The target is an RNA-binding protein from Lachnospiraceae bacterium, and the binder is an antibody Fv.

Target sequence: MKGEFAGSVSGHDKGRIYVIIEEHEDSVMLCDGKHRTLDRLKKKNRKHVQIVKRHIFNEVIIEKLSGGEEVTDEEIKRAIRLYCRERGNDSILKGDRTGSN

Starting binder, heavy chain (H:) and light chain (L:), each numbered sequentially: VH: QVQLVQSGAEVKKPGASVKVSCKASGYNLLDDVMNWVRQAPGQGLEWMGWISAHYDIANYAQKVQGRVTMTADTSTSTAYMDLRSLRSDDTAVYYCARLNFYFDEDDEDDVDVWGQGTTVTVSS VL: DIVMTQTPLSLSVTPGQPASISCKSSQSLEDPILNLQLYWYLQKPGQPPQLLIYEASNRYSGVPDRFSGSGSGTDFTLKISRVEAEDVGIYYCMQALQRPLTFGQGTKVEIK

Predicted starting complex, target first:
Amino acid sequence: MKGEFAGSVSGHDKGRIYVIIEEHEDSVMLCDGKHRTLDRLKKKNRKHVQIVKRHIFNEVIIEKLSGGEEVTDEEIKRAIRLYCRERGNDSILKGDRTGSN
Amino acid sequence: QVQLVQSGAEVKKPGASVKVSCKASGYNLLDDVMNWVRQAPGQGLEWMGWISAHYDIANYAQKVQGRVTMTADTSTSTAYMDLRSLRSDDTAVYYCARLNFYFDEDDEDDVDVWGQGTTVTVSS
Amino acid sequence: DIVMTQTPLSLSVTPGQPASISCKSSQSLEDPILNLQLYWYLQKPGQPPQLLIYEASNRYSGVPDRFSGSGSGTDFTLKISRVEAEDVGIYYCMQALQRPLTFGQGTKVEIK
């Protein structure tokens, strides 16, 4: 799905995390906001990525991409960074709100 | 350069509260989470929790759940850790830290940075 | 919680000699997507911890090449090829695979 995180499992970029920008039958178009920006997407075979379960840190990106809104490279970098800090933790969805900001 | 500067040492009595500040420079608090780690005298490091200013949420270690609140003020670039109902075993050095778990050698933002620490002493 | 166990807890080393520290996790630190989530820190006297090795085997920026990390699964090792006086302090391994983040007990390295 557009906006989901994908980890490369093969090649020179093994271990890199991306956001899926476009999906095709046998490939995905990827962006990490720095090595592969929105104007220089990386194409990978679906077999060479591990797609991550839906996560709160990419919900805004998923909504923007499905609604045809533009995302920025900076938003994508931030989403990947925050995912890598707290990956796999869905307790944020039912969160301990801080009342900050 | 990324720097984290913490508030000064505190002496408290049991049952009081302490609020430690951590002023960040060299990056935007919205761009990363802030971790809090403490170290009792002569003891190892204990993770207390973290806060995401971007999502306005925090997660706390079970040992301090219910007694701690972590907040962030993006206008002053300052994170806070408020620990309530202090006990003598809360005596520790408290660190804020930007911990990085996804390194990219070509990225200038690939930093691991700790504040200088804040000594909190809880004694009667 | 993932328990991190370091051995030894204390090490007294003649300057110029090697040192080796073991860290064992209660479960695998391998992730299907990310690199190994094992980190080594040095805490010198009176200082905050500083990162030495990230993702099990990579030296952090500015760390001398006498430090090296290795291991996979549950078994990890930090090696110092030639211990120097500035290497004195407490060494911690830490896992970042899942919350809570957990540290080993620490290994105190001293010069004898």
């Amino acid at each position: 799905m557009k906006g989901e995180f994908a980890g490369s499992v093969s090649g020179h970029d093994k271990g890199r995390i991306y956001v899926i920008i476009e999906e095709h039958e046998d490939s995905v178009m990827l962006c990490d906001g720095k090595h592969r920006t929105l104007d220089r997407l990386k194409k990978k075979n679906r077999k060479h990525v591990q797609i991550v379960k839906r996560h709160i840190f990419n919900e805004v990106i998923i909504e923007k991409l499905s609604g045809g809104e533009e995302v920025t490279d900076e938003e994508i970098k931030r989403a990947i960074r925050l995912y890598c800090r707290e990956r796999g933790n869905d307790s944020i969805l039912k969160g301990d709100r801080t009342g900050s900001n | 350069q990324v720097q984290l500067v913490q508030s000064g040492a505190e002496v408290k009595k049991p049952g009081a509260s302490v609020k430690v500040s951590c002023k960040a420079s060299g990056y935007n608090l919205l761009d990363d989470v802030m971790n809090w780690v403490r170290q009792a005298p002569g003891q190892g490091l204990e993770w207390m929790g973290w806060i995401s200013a971007h999502y306005d949420i925090a997660n706390y270690a079970q040992k301090v759940q219910g007694r701690v609140t972590m907040t962030a003020d993006t206008s002053t670039s300052t994170a806070y850790m408020d620990l309530r109902s202090l006990r003598s075993d809360d005596t520790a050095v408290y660190y804020c830290a930007r911990l990085n778990f996804y390194f990219d050698e070509d990225d200038e933002d690939d930093v691991d940075v700790w504040g200088q620490g804040t000594t909190v002493t809880v004694s009667s | 919680d993932i328990v991190m166990t370091q051995t030894p807890l204390s090490l007294s080393v003649t300057p110029g000699q090697p040192a080796s520290i073991s860290c064992k996790s209660s479960q695998s630190l391998e992730d299907p997507i990310l690199n190994l989530q094992l980190y080594w820190y040095l805490q010198k006297p009176g200082q905050p911890p500083q990162l030495l090795i990230y993702e099990a085997s990579n030296r952090y920026s500015g760390v001398p090449d006498r430090f090296s990390g290795s291991g996979s699964g549950t078994d990890f090792t930090l090696k110092i090829s030639r211990v120097e006086a500035e290497d004195v302090g407490i060494y911690y391994c830490m896992q970042a695979l899942q919350r809570p983040l957990t540290f080993g007990q620490g290994t105190k390295v001293e010069i004898k």

Every structure and every binding outcome described here comes from a structure prediction model; none has been measured in an assay.

## Round 1: H:102 and L:99

The mutations are Y to H at position H:102 and R to K at position L:99. Together they are expected to make a weaker binder, so the starting design stays the running best. H:Y102, in CDR-H3, packs on the target's R16, I17, I80 and C84, and its side chain hydrogen-bonds to the backbone of I17. L:R99, in CDR-L3, forms a salt bridge with the target's E86 and hydrogen bonds with N89 and S91. The variant's predicted pose is too uncertain to show what replaces these contacts. One plausible reason is that H offers a smaller aromatic surface than Y, but the two mutations are not separated.

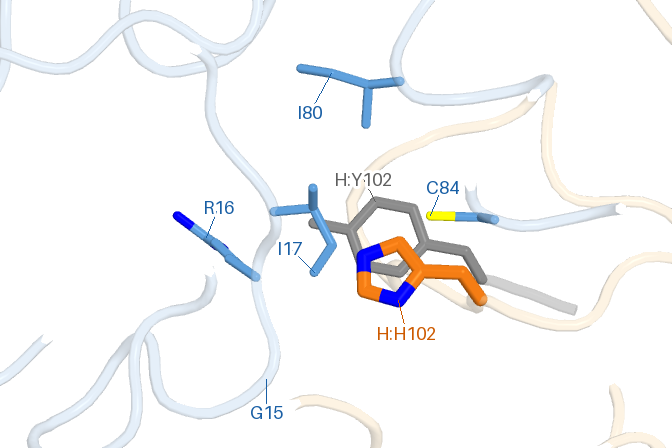
Close-up of Y to H at position H:102 near target residues G15, R16, I17, I80 and C84, with the old side chain gray, the new one orange and the target blue. Here and below, any dashes link polar atoms that lie close in one sampled model; some don't hold up in repeat predictions, and the text doesn't count them.

## Round 2: H:98, H:102, L:34 and L:97

This round combines R to N at position H:98, Y to W at position H:102, L to Y at position L:34 and L to E at position L:97. The variant is expected to be a far weaker binder, and the running best is unchanged. H:R98 sits close to the target's R81 and R85, a crowding of like charge that N would relieve, yet the combination still falls. L:L34, in CDR-L1, packs on I17 and R87, while L:L97 reaches R87 through a backbone hydrogen bond. No reliable pose is predicted for the variant. W is bulkier than Y and may fit poorly at H:102, though any of the four changes could be responsible.

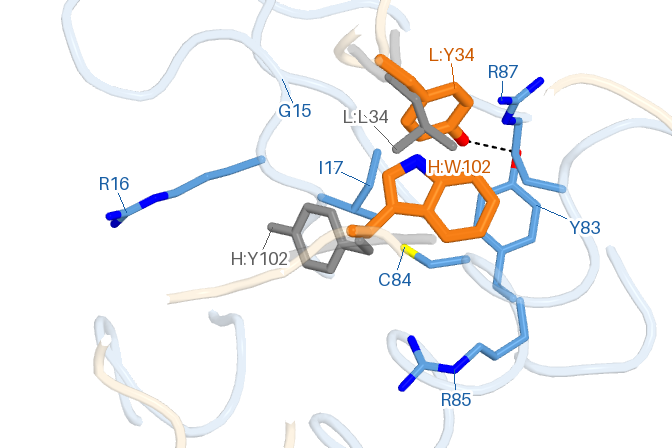
Close-up of Y to W at position H:102 and L to Y at position L:34 near target residues G15, R16, I17, Y83, C84, R85 and R87.

## Round 3: H:33, H:52, H:107 and L:97

The mutations here are V to I at position H:33, S to A at position H:52, D to E at position H:107 and L to A at position L:97. The result is expected to bind about as well as the running best, which is kept. In CDR-H1, H:V33 packs on the target's R85; I33 also touches F57 and E86. In CDR-H2, A52 gains packing on F57, where S52 has no steady contact. Against this, E107 still packs on K34 but loses the salt bridge that D107 makes, and A97 loses the backbone hydrogen bond to R87. The added greasy contact may offset the lost polar contacts.

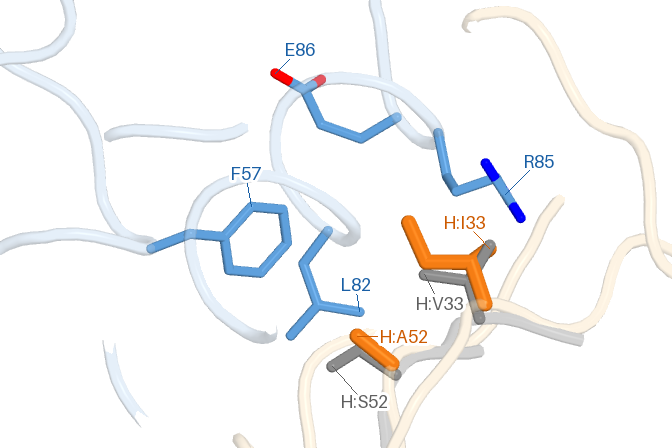
Close-up of V to I at position H:33 and S to A at position H:52 near target residues F57, L82, R85 and E86.

## Round 4: H:54, H:98, L:33 and L:97

Four mutations are made together: H to L at position H:54, R to N at position H:98, I to N at position L:33 and L to I at position L:97. A far weaker binder is expected, and none of them is carried forward. H:H54 packs on the target's R78 and L82, and L:I33 packs on I17, Q50 and V52. The variant's contacts cannot be read with confidence. Placing polar N against the greasy I17 and V52 is a likely cost, but the round does not isolate it.

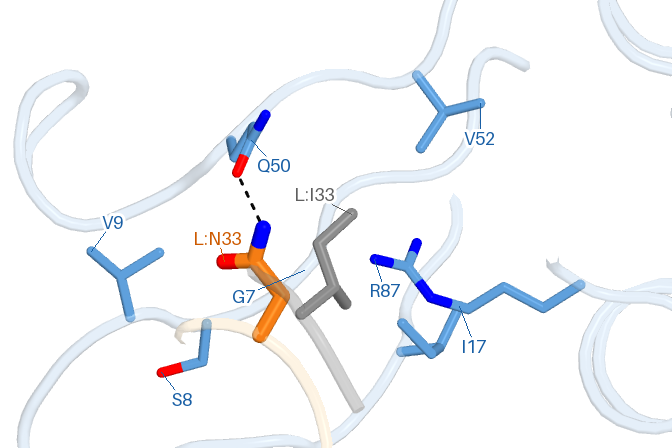
Close-up of I to N at position L:33 near target residues G7, S8, V9, I17, Q50, V52 and R87.

## Round 5: H:33, H:51, H:101 and L:37

The set is V to I at position H:33, I to T at position H:51, F to D at position H:101 and Q to S at position L:37. It is expected to be a far weaker binder, so the running best stands. Before the change, H:I51 packs on the target's T98, H:F101 packs on R85, and L:Q37 hydrogen-bonds to R87. The model gives no dependable pose afterward. D101 could in principle attract R85, but it gives up the broad aromatic face of F, which may matter more.

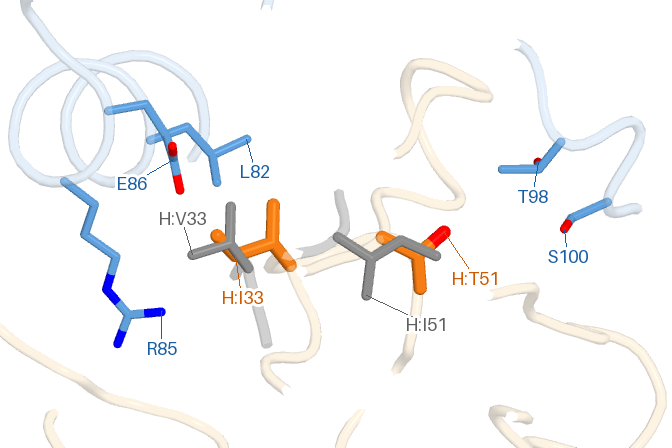
Close-up of V to I at position H:33 and I to T at position H:51 near target residues L82, R85, E86, T98 and S100.

## Round 6: H:53 and L:34

A to T at position H:53 is paired with L to E at position L:34. The pair is expected to bind far more weakly than the running best, which is retained. H:A53 contributes a backbone hydrogen bond to the target's N101, and L:L34 packs on I17 and R87. The new contacts are unresolved. E34 would set a charge beside greasy I17, a probable penalty even with R87 nearby, although T53 may also contribute.

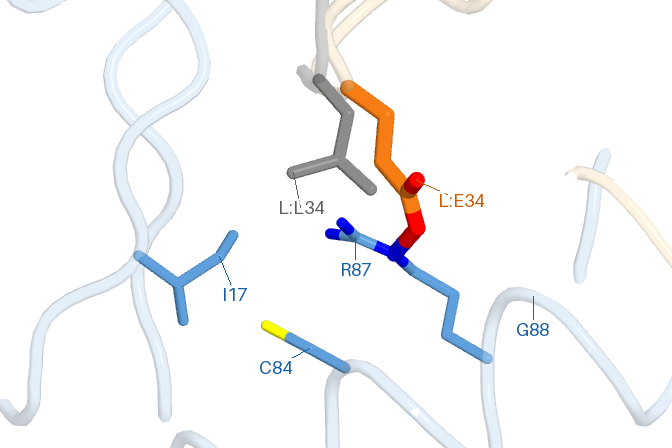
Close-up of L to E at position L:34 near target residues I17, C84, R87 and G88.

## Round 7: H:51, H:53, H:55 and H:56

Four neighbors in CDR-H2 change: I to E at position H:51, A to E at position H:53, Y to G at position H:55 and D to T at position H:56. The variant is expected to be a far weaker binder and is not kept. H:Y55 packs on the target's I56, F57 and L82, and its side chain hydrogen-bonds to the backbone of F57. H:D56 hydrogen-bonds with T98 and S100. No trustworthy pose remains to compare. G55 has no side chain with which to fill the place of Y, a likely part of the loss, but the four effects cannot be divided.

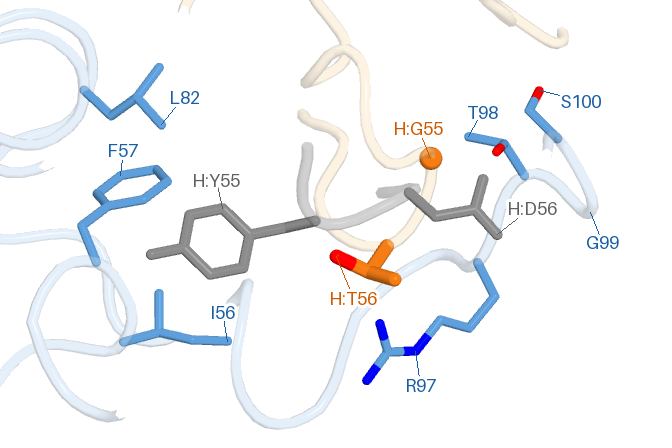
Y to G at position H:55 and D to T at position H:56, laid onto the earlier design's pose, near target residues I56, F57, L82, R97, T98, G99 and S100.

## Round 8: H:101

The only mutation is F to R at position H:101. It is expected to make a far weaker binder, and F101 remains in the running best. This CDR-H3 residue packs on the target's R85. The variant's pose is uncertain, but R replaces an aromatic face with a positive charge beside another positive charge, which probably disfavors the contact. Because nothing else changes, the predicted loss belongs to this mutation.

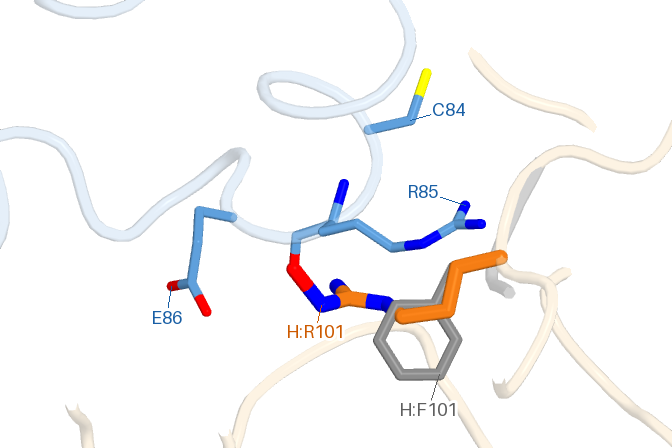
Close-up of F to R at position H:101 near target residues C84, R85 and E86.

## Round 9: H:102 and H:104

Y to V at position H:102 joins D to Q at position H:104, both in CDR-H3. The expected outcome is a weaker binder, and the running best does not change. V102 keeps packing only on the target's C84, losing R16, I17, I80 and the hydrogen bond to the backbone of I17. D104 forms a salt bridge with K34 and a hydrogen bond to H35; Q104 has neither, making only slight contact elsewhere. The smaller V and the uncharged Q plausibly both cost binding, in unknown proportion.

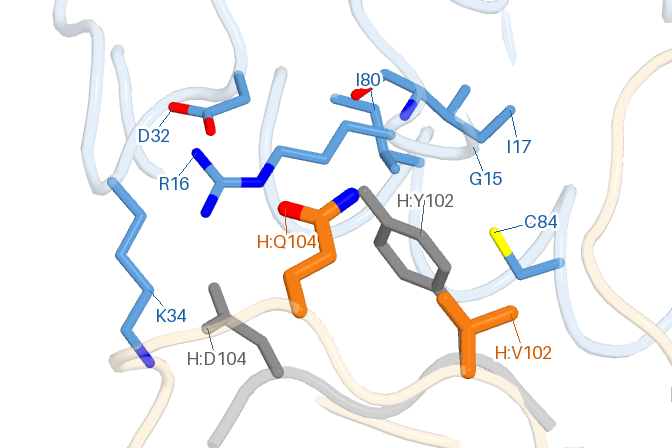
Close-up of Y to V at position H:102 and D to Q at position H:104 near target residues G15, R16, I17, D32, K34, I80 and C84.

## Round 10: L:97

L to V at position L:97 is tested alone. This variant is expected to be a stronger binder and becomes the running best, so V97 is carried forward. The contacts do not explain the gain: L97's backbone hydrogen bond to the target's R87 disappears, and V97 makes only slight contact there. Elsewhere, H:W50 begins to pack on F57, while H:D109 loses its salt bridge with R81.

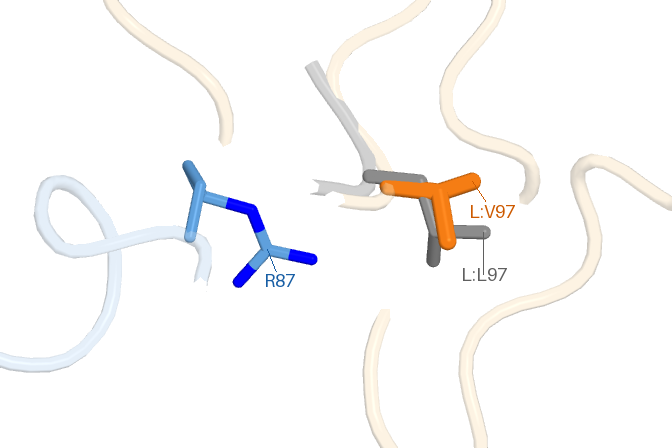
Close-up of L to V at position L:97 near target residue R87.

## Round 11: H:33, H:54, L:34 and L:35

To the V97 design are added V to L at position H:33, H to I at position H:54, L to F at position L:34 and N to R at position L:35. The combination is expected to be a stronger binder, and all four mutations join the running best. L33 extends its packing from the target's R85 to L82 and E86. F34 packs on I17, Y83, C84 and R87, a wider area than L34 covers. I54 keeps R78 but loses L82, and R35 makes only slight contact with K14, G15 and R16. Larger greasy side chains at H:33 and L:34 may account for some of the gain, though no single change can claim it.

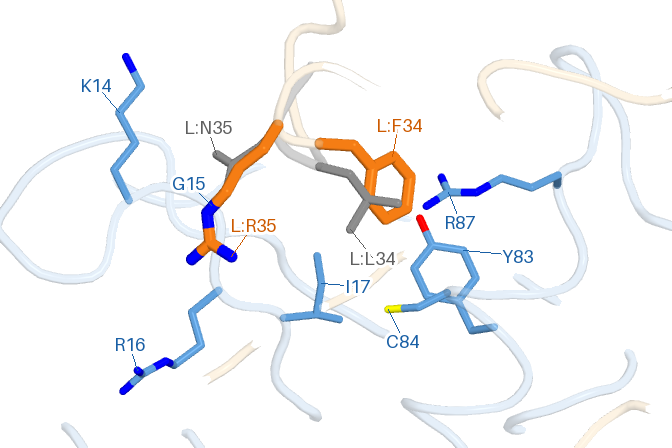
Close-up of L to F at position L:34 and N to R at position L:35 near target residues K14, G15, R16, I17, Y83, C84 and R87.

## Round 12: H:51

The sole mutation is I to L at position H:51. Binding is expected to be about the same, and I51 stays in the running best. I51 packs on the target's T98, whereas L51 has no steady contact. The two side chains are alike in size and greasiness, and this edge contact seems to matter little.

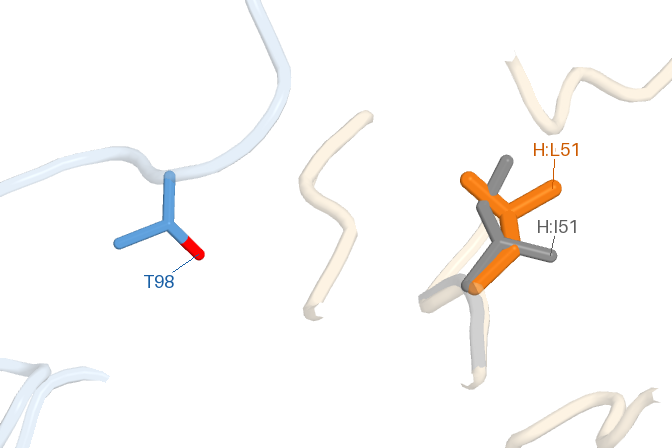
Close-up of I to L at position H:51 near target residue T98.

## Round 13: H:30, H:32, H:54 and L:101

The mutations are L to A at position H:30, D to N at position H:32, I to L at position H:54 and L to I at position L:101. They are expected to give a far weaker binder, and the running best is kept. N32 still packs on the target's R81 and hydrogen-bonds to R85, but the salt bridge to R85 is gone. L54 and I101 hold the same packing partners as before, R78 and R87. Losing the negative charge at H:32 is a plausible contributor, but the modest contact changes do not fully explain so large a drop.

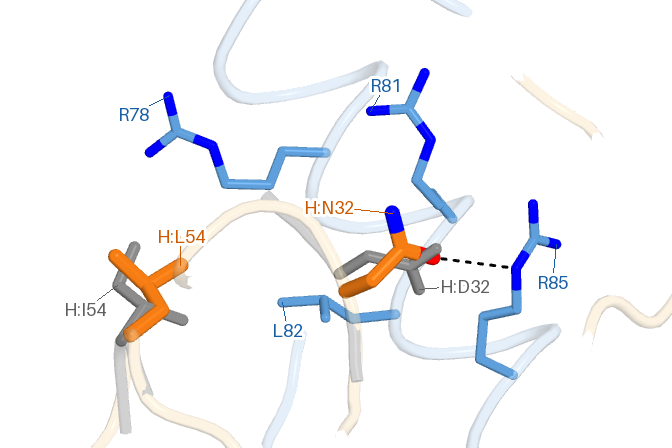
Close-up of D to N at position H:32 and I to L at position H:54 near target residues R78, R81, L82 and R85.

## Round 14: L:32 and L:97

P to F at position L:32 comes with V to L at position L:97, which restores the original residue there. The pair is expected to be a stronger binder and becomes the running best. P32, in CDR-L1, only grazes the target's V9 and Q50. F32 packs on G7, I17, Q50, V52 and Y83, and its backbone hydrogen-bonds to Q50. Contact at L:97 stays slight. The new aromatic surface at L:32 is the likelier source of the gain, but the two changes are not tested apart.

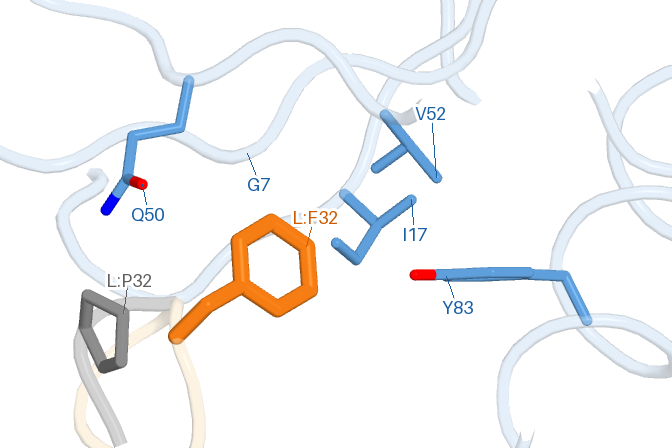
Close-up of P to F at position L:32 near target residues G7, I17, Q50, V52 and Y83.

## Round 15: H:33, H:56, H:100 and L:96

The round combines L to V at position H:33, D to G at position H:56, N to D at position H:100 and A to Q at position L:96. A far weaker binder is expected, and the running best holds. L33 packs on the target's L82, R85 and E86; N100 packs on and hydrogen-bonds to R85; A96 makes a backbone hydrogen bond to R87. D56 has no steady contact to lose. With no dependable pose for the variant, the cause stays open; the shorter V33 may give up some packing.

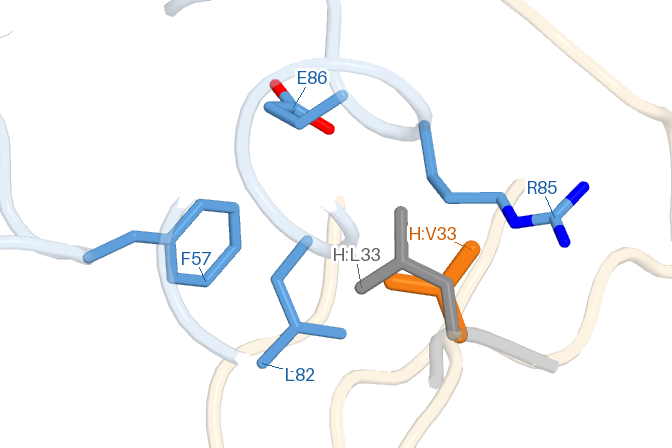
Close-up of L to V at position H:33 near target residues F57, L82, R85 and E86.

## Final design

The overall best is the design from round 14, expected to be a far stronger binder than the start. It differs by L33 and I54 in the heavy chain and F32, F34 and R35 in the light chain.

Final binder, heavy and light chains: VH: QVQLVQSGAEVKKPGASVKVSCKASGYNLLDDLMNWVRQAPGQGLEWMGWISAIYDIANYAQKVQGRVTMTADTSTSTAYMDLRSLRSDDTAVYYCARLNFYFDEDDEDDVDVWGQGTTVTVSS VL: DIVMTQTPLSLSVTPGQPASISCKSSQSLEDFIFRLQLYWYLQKPGQPPQLLIYEASNRYSGVPDRFSGSGSGTDFTLKISRVEAEDVGIYYCMQALQRPLTFGQGTKVEIK

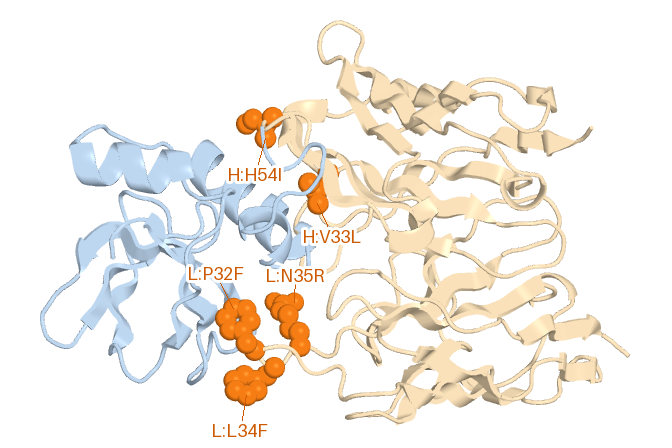
The whole final complex, with the target pale blue, the binder pale orange and the side chains that differ from the start shown as orange spheres.

## What this target wants from a binder

The target presents a positively charged surface with greasy patches, and the predictions favor a binder that answers both. Acidic residues at H:31, H:32, H:104, H:107 and H:109 pair with the target's R78, R81, R85 and K34. Keeping D at H:32 and H:104 is the safer choice, since N and Q appear only in weaker combinations; E at H:107 is tolerated within a neutral one. L:R99 meets the target's exception, acidic E86, and K there appears only in a weaker pair.

Aromatic side chains matter in CDR-H3. F at H:101 has the clearest support, because R alone is predicted to be far worse. Y at H:102 is favored over H, W and V, though each was tried alongside other changes. On the light chain, F at L:32 and L:34 accompanies predicted gains, while Y and E at L:34 appear only in far weaker combinations. A greasy residue suits L:33, near I17, and also H:33, where L accompanies a gain and I gives mixed results, neutral in one combination and far weaker in another.

Some positions are more forgiving. I and L are interchangeable at H:51, and L and V both serve at L:97. The predictions advise against placing charge in the greasy contacts, positive charge at H:101, or loss of the aromatic side chain at H:55, with the last warning resting on a combined change.